The binder covered a patch of the target where helices rich in alanine and phenylalanine met a few strands and a lysine-bearing loop. That target was a TIGR03618 family F420-dependent PPOX class oxidoreductase from Actinomycetota, and the binder was a 63-residue minibinder with three helices. All structures and outcomes here were computed, not measured in an experiment.

Target sequence: MTDAEIAEFLAPPRNLQVATINRDGTPHLVTMYYAVIDDRIAFWTYRKSQKVLNLRRDPRITVLVEDGTAYGELRGVQMAGRAILSDDHEAVMDVGKRLFVRYFGDLDDAAMAGVEASGAKRVAITVEPDRVVSWDHRKLGGTY

Starting binder: SSRLDRELAKLRAAAPSVSRERLLDIAAWLMQDLPDLVGDGGDSDDVRDVERIIREIYELADQ

Folding the sequences together gives this model.
């Protein structure tokens, strides 16, 4: 994919696979929701989660977004790089609100109260990619 | 605790104006990341606080 195609692929809500490095060197893998902020993947997570413990020790992160089940329709973007963590309440709340709107729509008073209550326990994470790999098998069917 | 109590009070005040489905979406969202609160840095107080929020949402949804 081109940079523009990657941005278009990431624009709708999808599942983000997040890989971090455990203390023993084995991979830790979880599914997260994500936002795109200033052309970077961002998410929030519980500050005391295993993925955050891993990232505070070793900031290396790999993320994957993919789509499709039929071979000719498979698409994906993998980014390997470093995580930037922010404990700043306003930064955490900005990510949390963006995530809610992205996956659930309106940020009404109930949603806002839920985001605020959870946000007290969370950290914001931004992915700074060092390497991006992408594929789009719809292009492989060029003869149709 | 005081921030959590304030946000729960806001949630109770807003709940009559939102659908049951919406409240359940908020609860599901809070539960998704909860299992990763684990081991080395896991904090039983944080788990209890999040479970309390989820329980409050379920109670409100049954109104």
């Amino acid at each position: 994919m081109t940079d523009a195609e990657i941005a278009e692929f990431l624009a709708p809500p999808r599942n983000l696979q997040v890989a971090t490095i455990n203390r023993d060197g084995t991979p830790h893998l979880v599914t997260m929701y994500y936002a795109v902020i200033d052309d970077r993947i961002a998410f929030w997570t519980y500050r005391k989660s295993q993925k955050v413990l891993n990232l505070r020790r070793d900031p290396r992160i790999t993320v994957l977004v993919e789509d499709g089940t039929a071979y000719g329709e498979l698409r994906g973007v993998q980014m390997a790089g470093r995580a930037i963590l922010s404990d700043d309440h306003e930064a955490v709340m900005d990510v949390g609100k963006r995530l809610f709107v992205r996956y659930f729509g309106d940020l009404d008073d109930a949603a806002m109260a839920g985001v605020e209550a959870s946000g007290a326990k969370r950290v914001a994470i931004t992915v700074e990619p060092d390497r991006v790999v992408s594929w789009d098998h719809r292009k492989l069917g060029g003869t149709y | 605790s005081s921030r959590l109590d304030r946000e729960l009070a806001k949630l109770r005040a807003a709940a009559p104006s939102v659908s049951r489905e919406r409240l359940l979406d908020i609860a599901a969202w809070l539960m998704q990341d909860l299992p990763d609160l684990v081991g080395d840095g896991g904090d039983s107080d944080d788990v209890r606080d999040v479970e309390r929020i989820i329980r409050e949402i379920y109670e409100l949804a049954d109104q």

Each design added one mutation to the parent sequence, the best binder up to that point, and was compared with it.

The first design, R22E, appeared to compromise predicted binding. In the binder's second helix, Arg22 had lain against the target's Phe100, hydrogen-bonded to the backbone of Phe104 and Asp106, and formed a salt bridge with Asp108. With glutamate, no reliable pose emerged, plausibly because an acid now faced another acid.

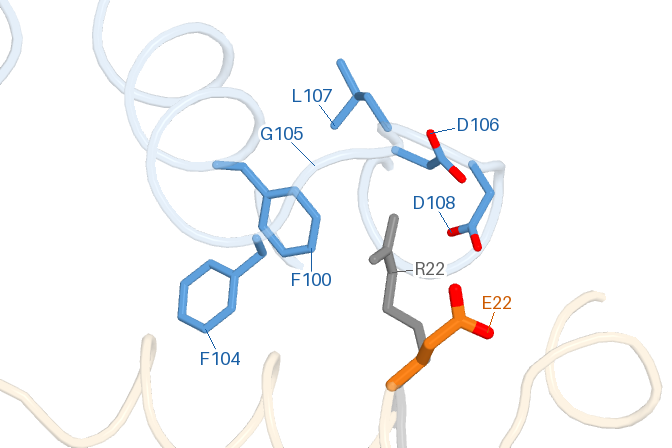
R22E near the target's Phe100, Phe104, Asp106 and Asp108, with the old side chain gray, the new one orange and target residues blue. In every panel, a dashed line is a polar contact in that particular model; the discussion ignores those that don't recur across predictions.

Predicted binding by the E7N variant resembled that of the parent sequence. Glu7, in the binder's first helix, had touched the target's Ala117 and the like-charged Glu116. Asparagine kept only Ala117, so any relief from repulsion may have been offset by lost contact. The parent sequence stayed.

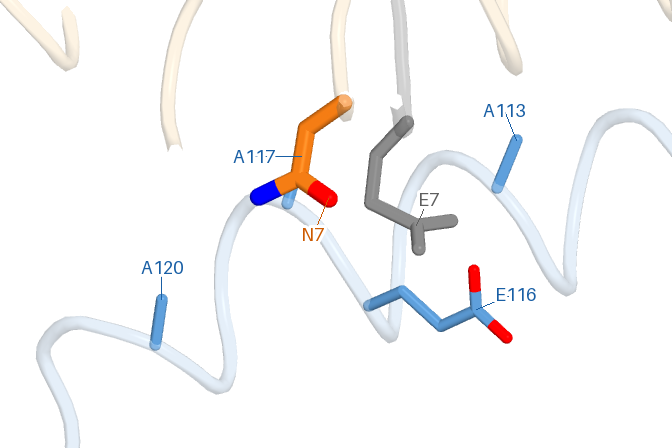
E7N beside the target's Glu116 and Ala117.

Under G41D, the modelled interface became neither stronger nor weaker. The binder's loop glycine had only grazed the target's Leu53, and aspartate rested against it, but a charged group probably gains little beside a leucine. The mutation was not kept.

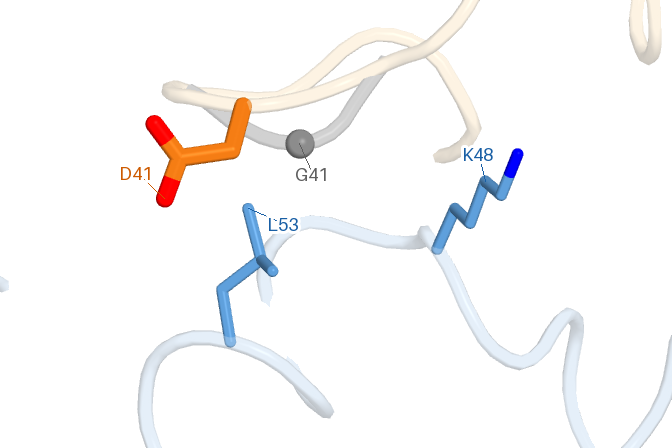
G41D with the target's Lys48 and Leu53.

L11V appeared to reduce predicted binding. Leu11, in the binder's first helix, had covered the target's Ala110 and Ala113, whereas the valine variant could not be placed with confidence. Alanines offer little reach of their own, and the shorter valine may have failed to span the gap.

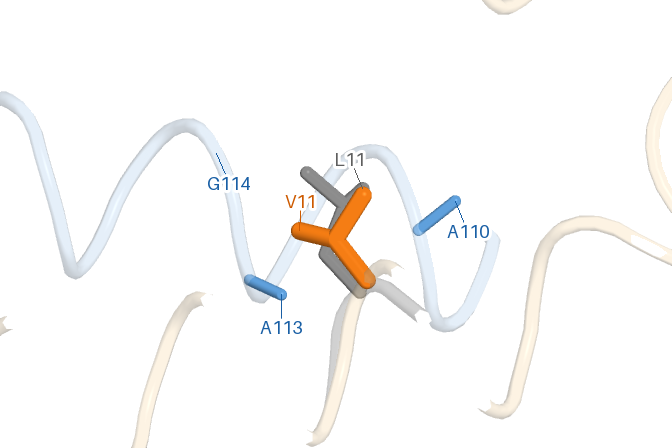
L11V opposite the target's Ala110 and Ala113.

Predicted binding by the W29L variant far surpassed that of the parent sequence. Trp29, in the binder's second helix, had contacted the target's Tyr33, Trp44, Phe100, Phe104 and Val115. Leucine gave up Tyr33 and Phe100, but reached Ser118 and made a backbone hydrogen bond to Arg122. A smaller hydrophobic side chain may have let the helix settle better into this aromatic pocket. W29L joined the parent sequence.

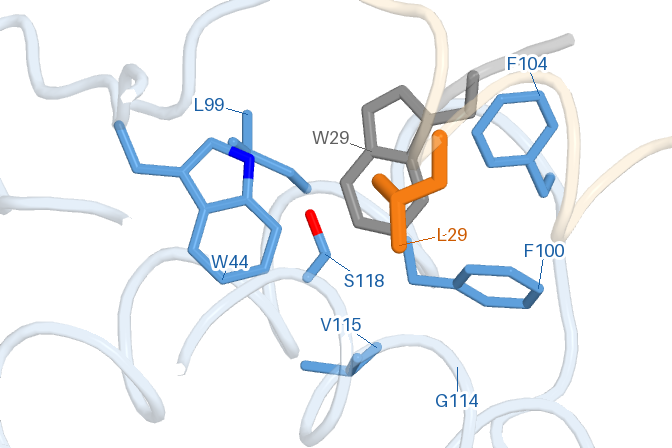
W29L among the target's Trp44, Phe100, Phe104, Val115 and Ser118.

Under K10R, the computed interface stayed about as strong as before. Lysine and arginine alike only brushed the target's Ala113 from the binder's first helix, so trading one positive charge for another at this margin seemed to matter little. Lys10 remained.

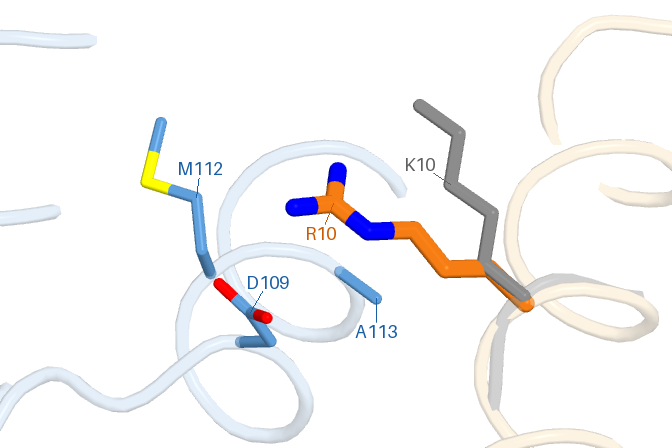
K10R near the target's Ala113.

D25M appeared to weaken predicted binding. Asp25, in the binder's second helix, had been touching both Phe100 and Phe104 of the target, and methionine held only Phe104. A greasy side chain might seem the natural partner for those rings, but this one apparently fitted them less well.

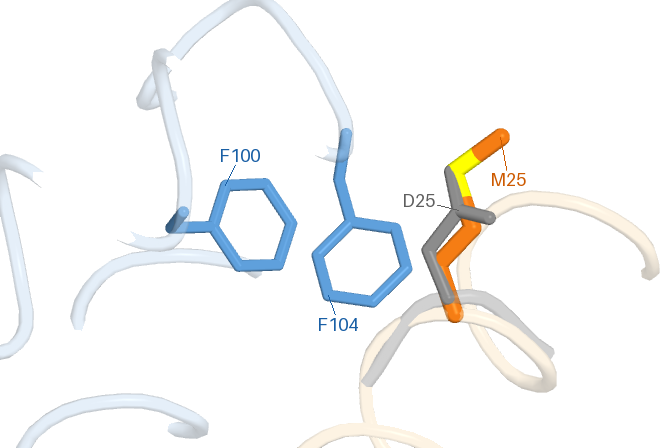
D25M beside the target's Phe100 and Phe104.

Predicted binding by the L30F variant exceeded that of the parent sequence. At the end of the binder's second helix, phenylalanine preserved leucine's backbone hydrogen bond to the target's Tyr46 and its contact with Ser118, and extended to Ala117. The binder's Leu8 also gained contact with Ala117. The broad ring probably filled the room left by these small target side chains, and L30F was carried forward.

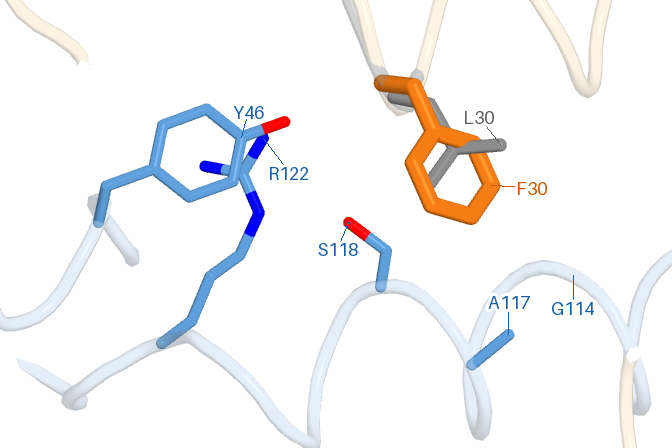
L30F with the target's Tyr46, Ala117 and Ser118.

Under D40R, the modelled interface was about equally strong. The binder's loop residue Asp40 had made a backbone hydrogen bond to the target's Gln50, while arginine merely skimmed Gln50 and Leu53. Nearby binder residues both gained and lost contacts, perhaps evening things out. The parent sequence kept Asp40.

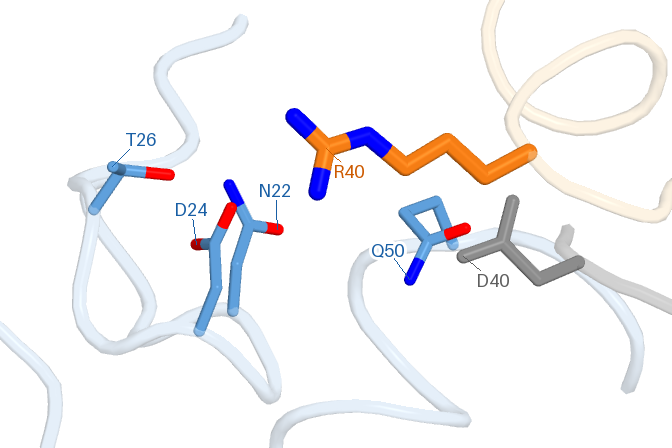
D40R near the target's Asp24 and Gln50.

Q32N appeared to impair predicted binding. Gln32, just past the binder's second helix, had leaned on the target's Met32 and Tyr33. Asparagine, one carbon shorter, lost both and made a backbone hydrogen bond to Arg122 instead, suggesting that glutamine's reach was worth more.

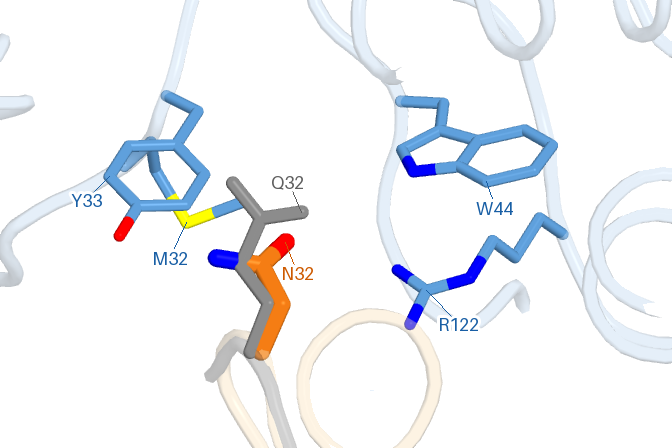
Q32N with the target's Met32, Tyr33 and Arg122.

Predicted binding by the L11Y variant fell far behind that of the parent sequence. Tyrosine touched the target's Ala113 in place of Ala110, and the binder's Leu8 came away from Ala117. The bulky ring may have nudged the first helix out of place. Taken with the valine result, this pointed to a site suited to leucine's size and shape.

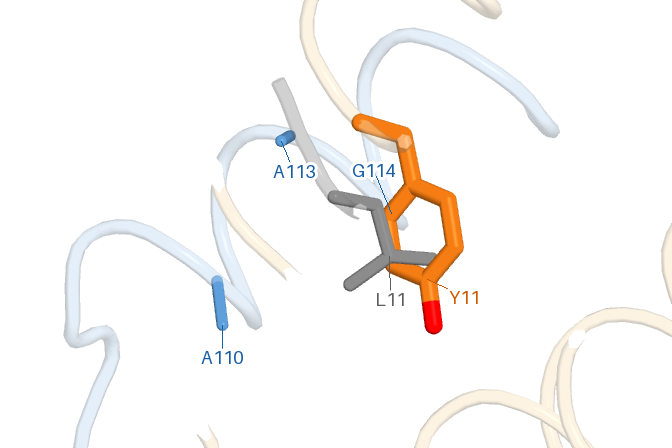
L11Y opposite the target's Ala110 and Ala113.

Under F30H, the modelled interface became much weaker. The binder's Phe30 had covered the target's Ala117 and Ser118, and with histidine no dependable pose was found. Since leucine and phenylalanine had both been accommodated, the trouble was probably burying a polar ring at a site that preferred hydrocarbon.

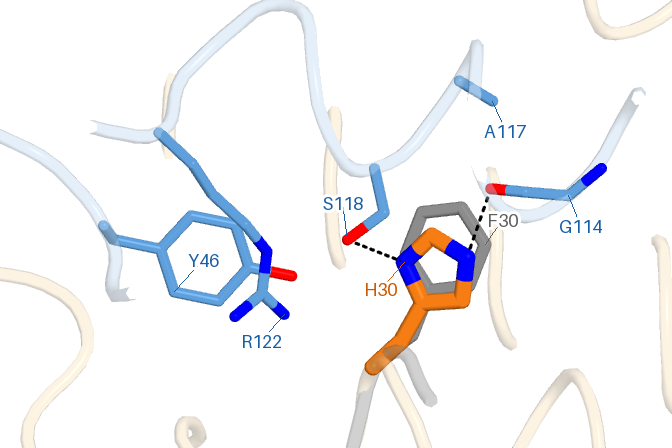
F30H with the target's Tyr46, Ala117 and Ser118.

D33E appeared to compromise predicted binding severely. The binder's loop residue Asp33 had touched the target's Met32 and Tyr46, hydrogen-bonded to Thr45 and formed salt bridges with Lys51 and Arg122. Glutamate retained all of these, so its own contacts did not explain the drop. Its extra length may have shifted the binder, whose Leu8, Asp25 and Gln32 each lost contact with a target partner.

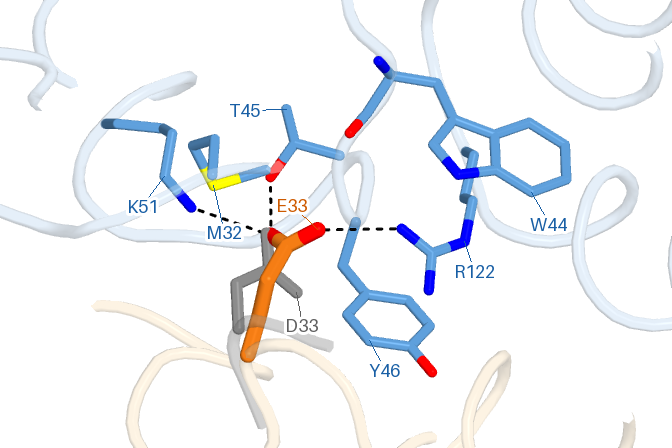
D33E among the target's Met32, Thr45, Tyr46, Lys51 and Arg122.

Predicted binding by the E7R variant trailed that of the parent sequence by a wide margin. The binder's Glu7 had by then been lying against the target's Ala113, Glu116 and Ala117. Arginine touched only Ala117 and formed no salt bridge with Glu116. Meanwhile the binder's Arg3 lost its hold on the target's His89 and Glu116. Since neutral asparagine had been tolerated earlier, the likelier problem was added bulk or positive charge one turn from Arg3.

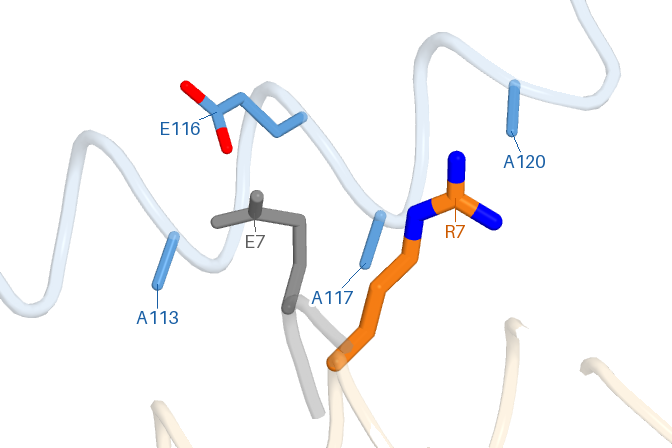
E7R beside the target's Ala113, Glu116 and Ala117.

Under D43E, the computed interface became stronger. The binder's loop residue Asp43 had only grazed the target's Lys48, and glutamate had no consistent target contact, so any benefit was presumably indirect. In the same loop, the binder's Asp33 gained a hydrogen bond to the target's Tyr46 backbone, and Asp36 a backbone pairing with Gln50. Similar shifts had accompanied the neutral D40R, however, leaving the cause unclear. D43E entered the parent sequence.

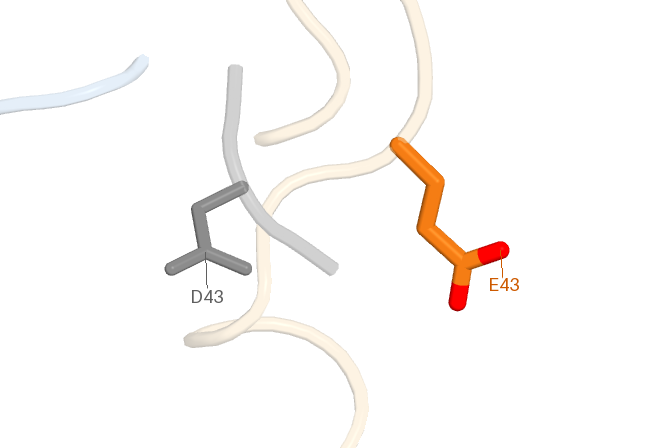
D43E, with the old binder laid onto the new pose and no target residue close enough to be drawn.

L37F appeared to lower predicted binding. Phenylalanine in the binder's loop met the same target residues as leucine, Tyr46 and Lys48. The binder's Val38 gained contacts, but its Asp33 no longer rested against the target's Thr45, nor its Asp46 against Lys121. The larger ring may have disturbed these neighbours, and Leu37 stayed.

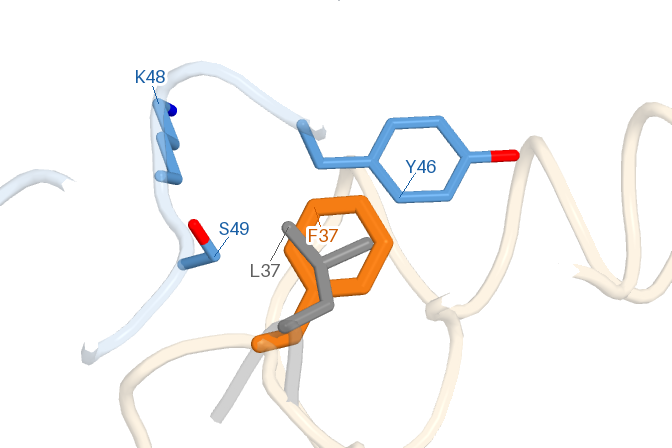
L37F with the target's Tyr46 and Lys48.

The best design overall combined W29L, L30F and D43E. It was predicted to bind far better than the starting binder, with a confidently modelled interface.

Final binder: SSRLDRELAKLRAAAPSVSRERLLDIAALFMQDLPDLVGDGGESDDVRDVERIIREIYELADQ

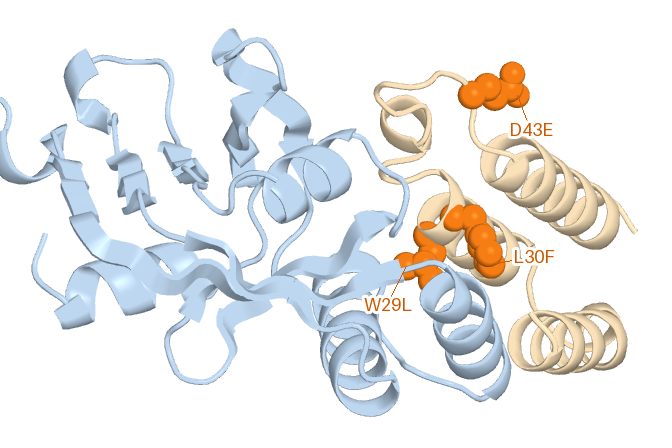
The whole final complex, with the target pale blue, the binder pale orange and the side chains that differ from the start shown as orange spheres.

Against this target, the predictions favored a hydrophobic centre with carefully sized side chains. Binder position 29 did best as leucine, in the pocket formed by the target's Trp44, Phe100 and Val115, and position 30 as phenylalanine, over Ala117 and Ser118. Leucine was also preferred at 11, against the target's Ala110, and at 37, against Tyr46 and Lys48.

Around that centre, the predictions favored specific polar residues on the binder: arginine at 22 for the target's Asp108, aspartate at 25 beside Phe104, glutamine at 32 for Tyr33, and a short aspartate at 33 for Thr45 and Lys51. Glutamate was preferred at 43 for uncertain reasons. The binder's Asp36, Asp46 and Asp49 also paired with target lysines, though they were never varied, while positions 10, 40 and 41 tolerated the substitutions tried.

The changes the predictions advised avoiding were charge reversal at binder positions 7 and 22, a polar ring at 30, larger side chains at 11, 25, 33 and 37, and shorter ones at 11 and 32.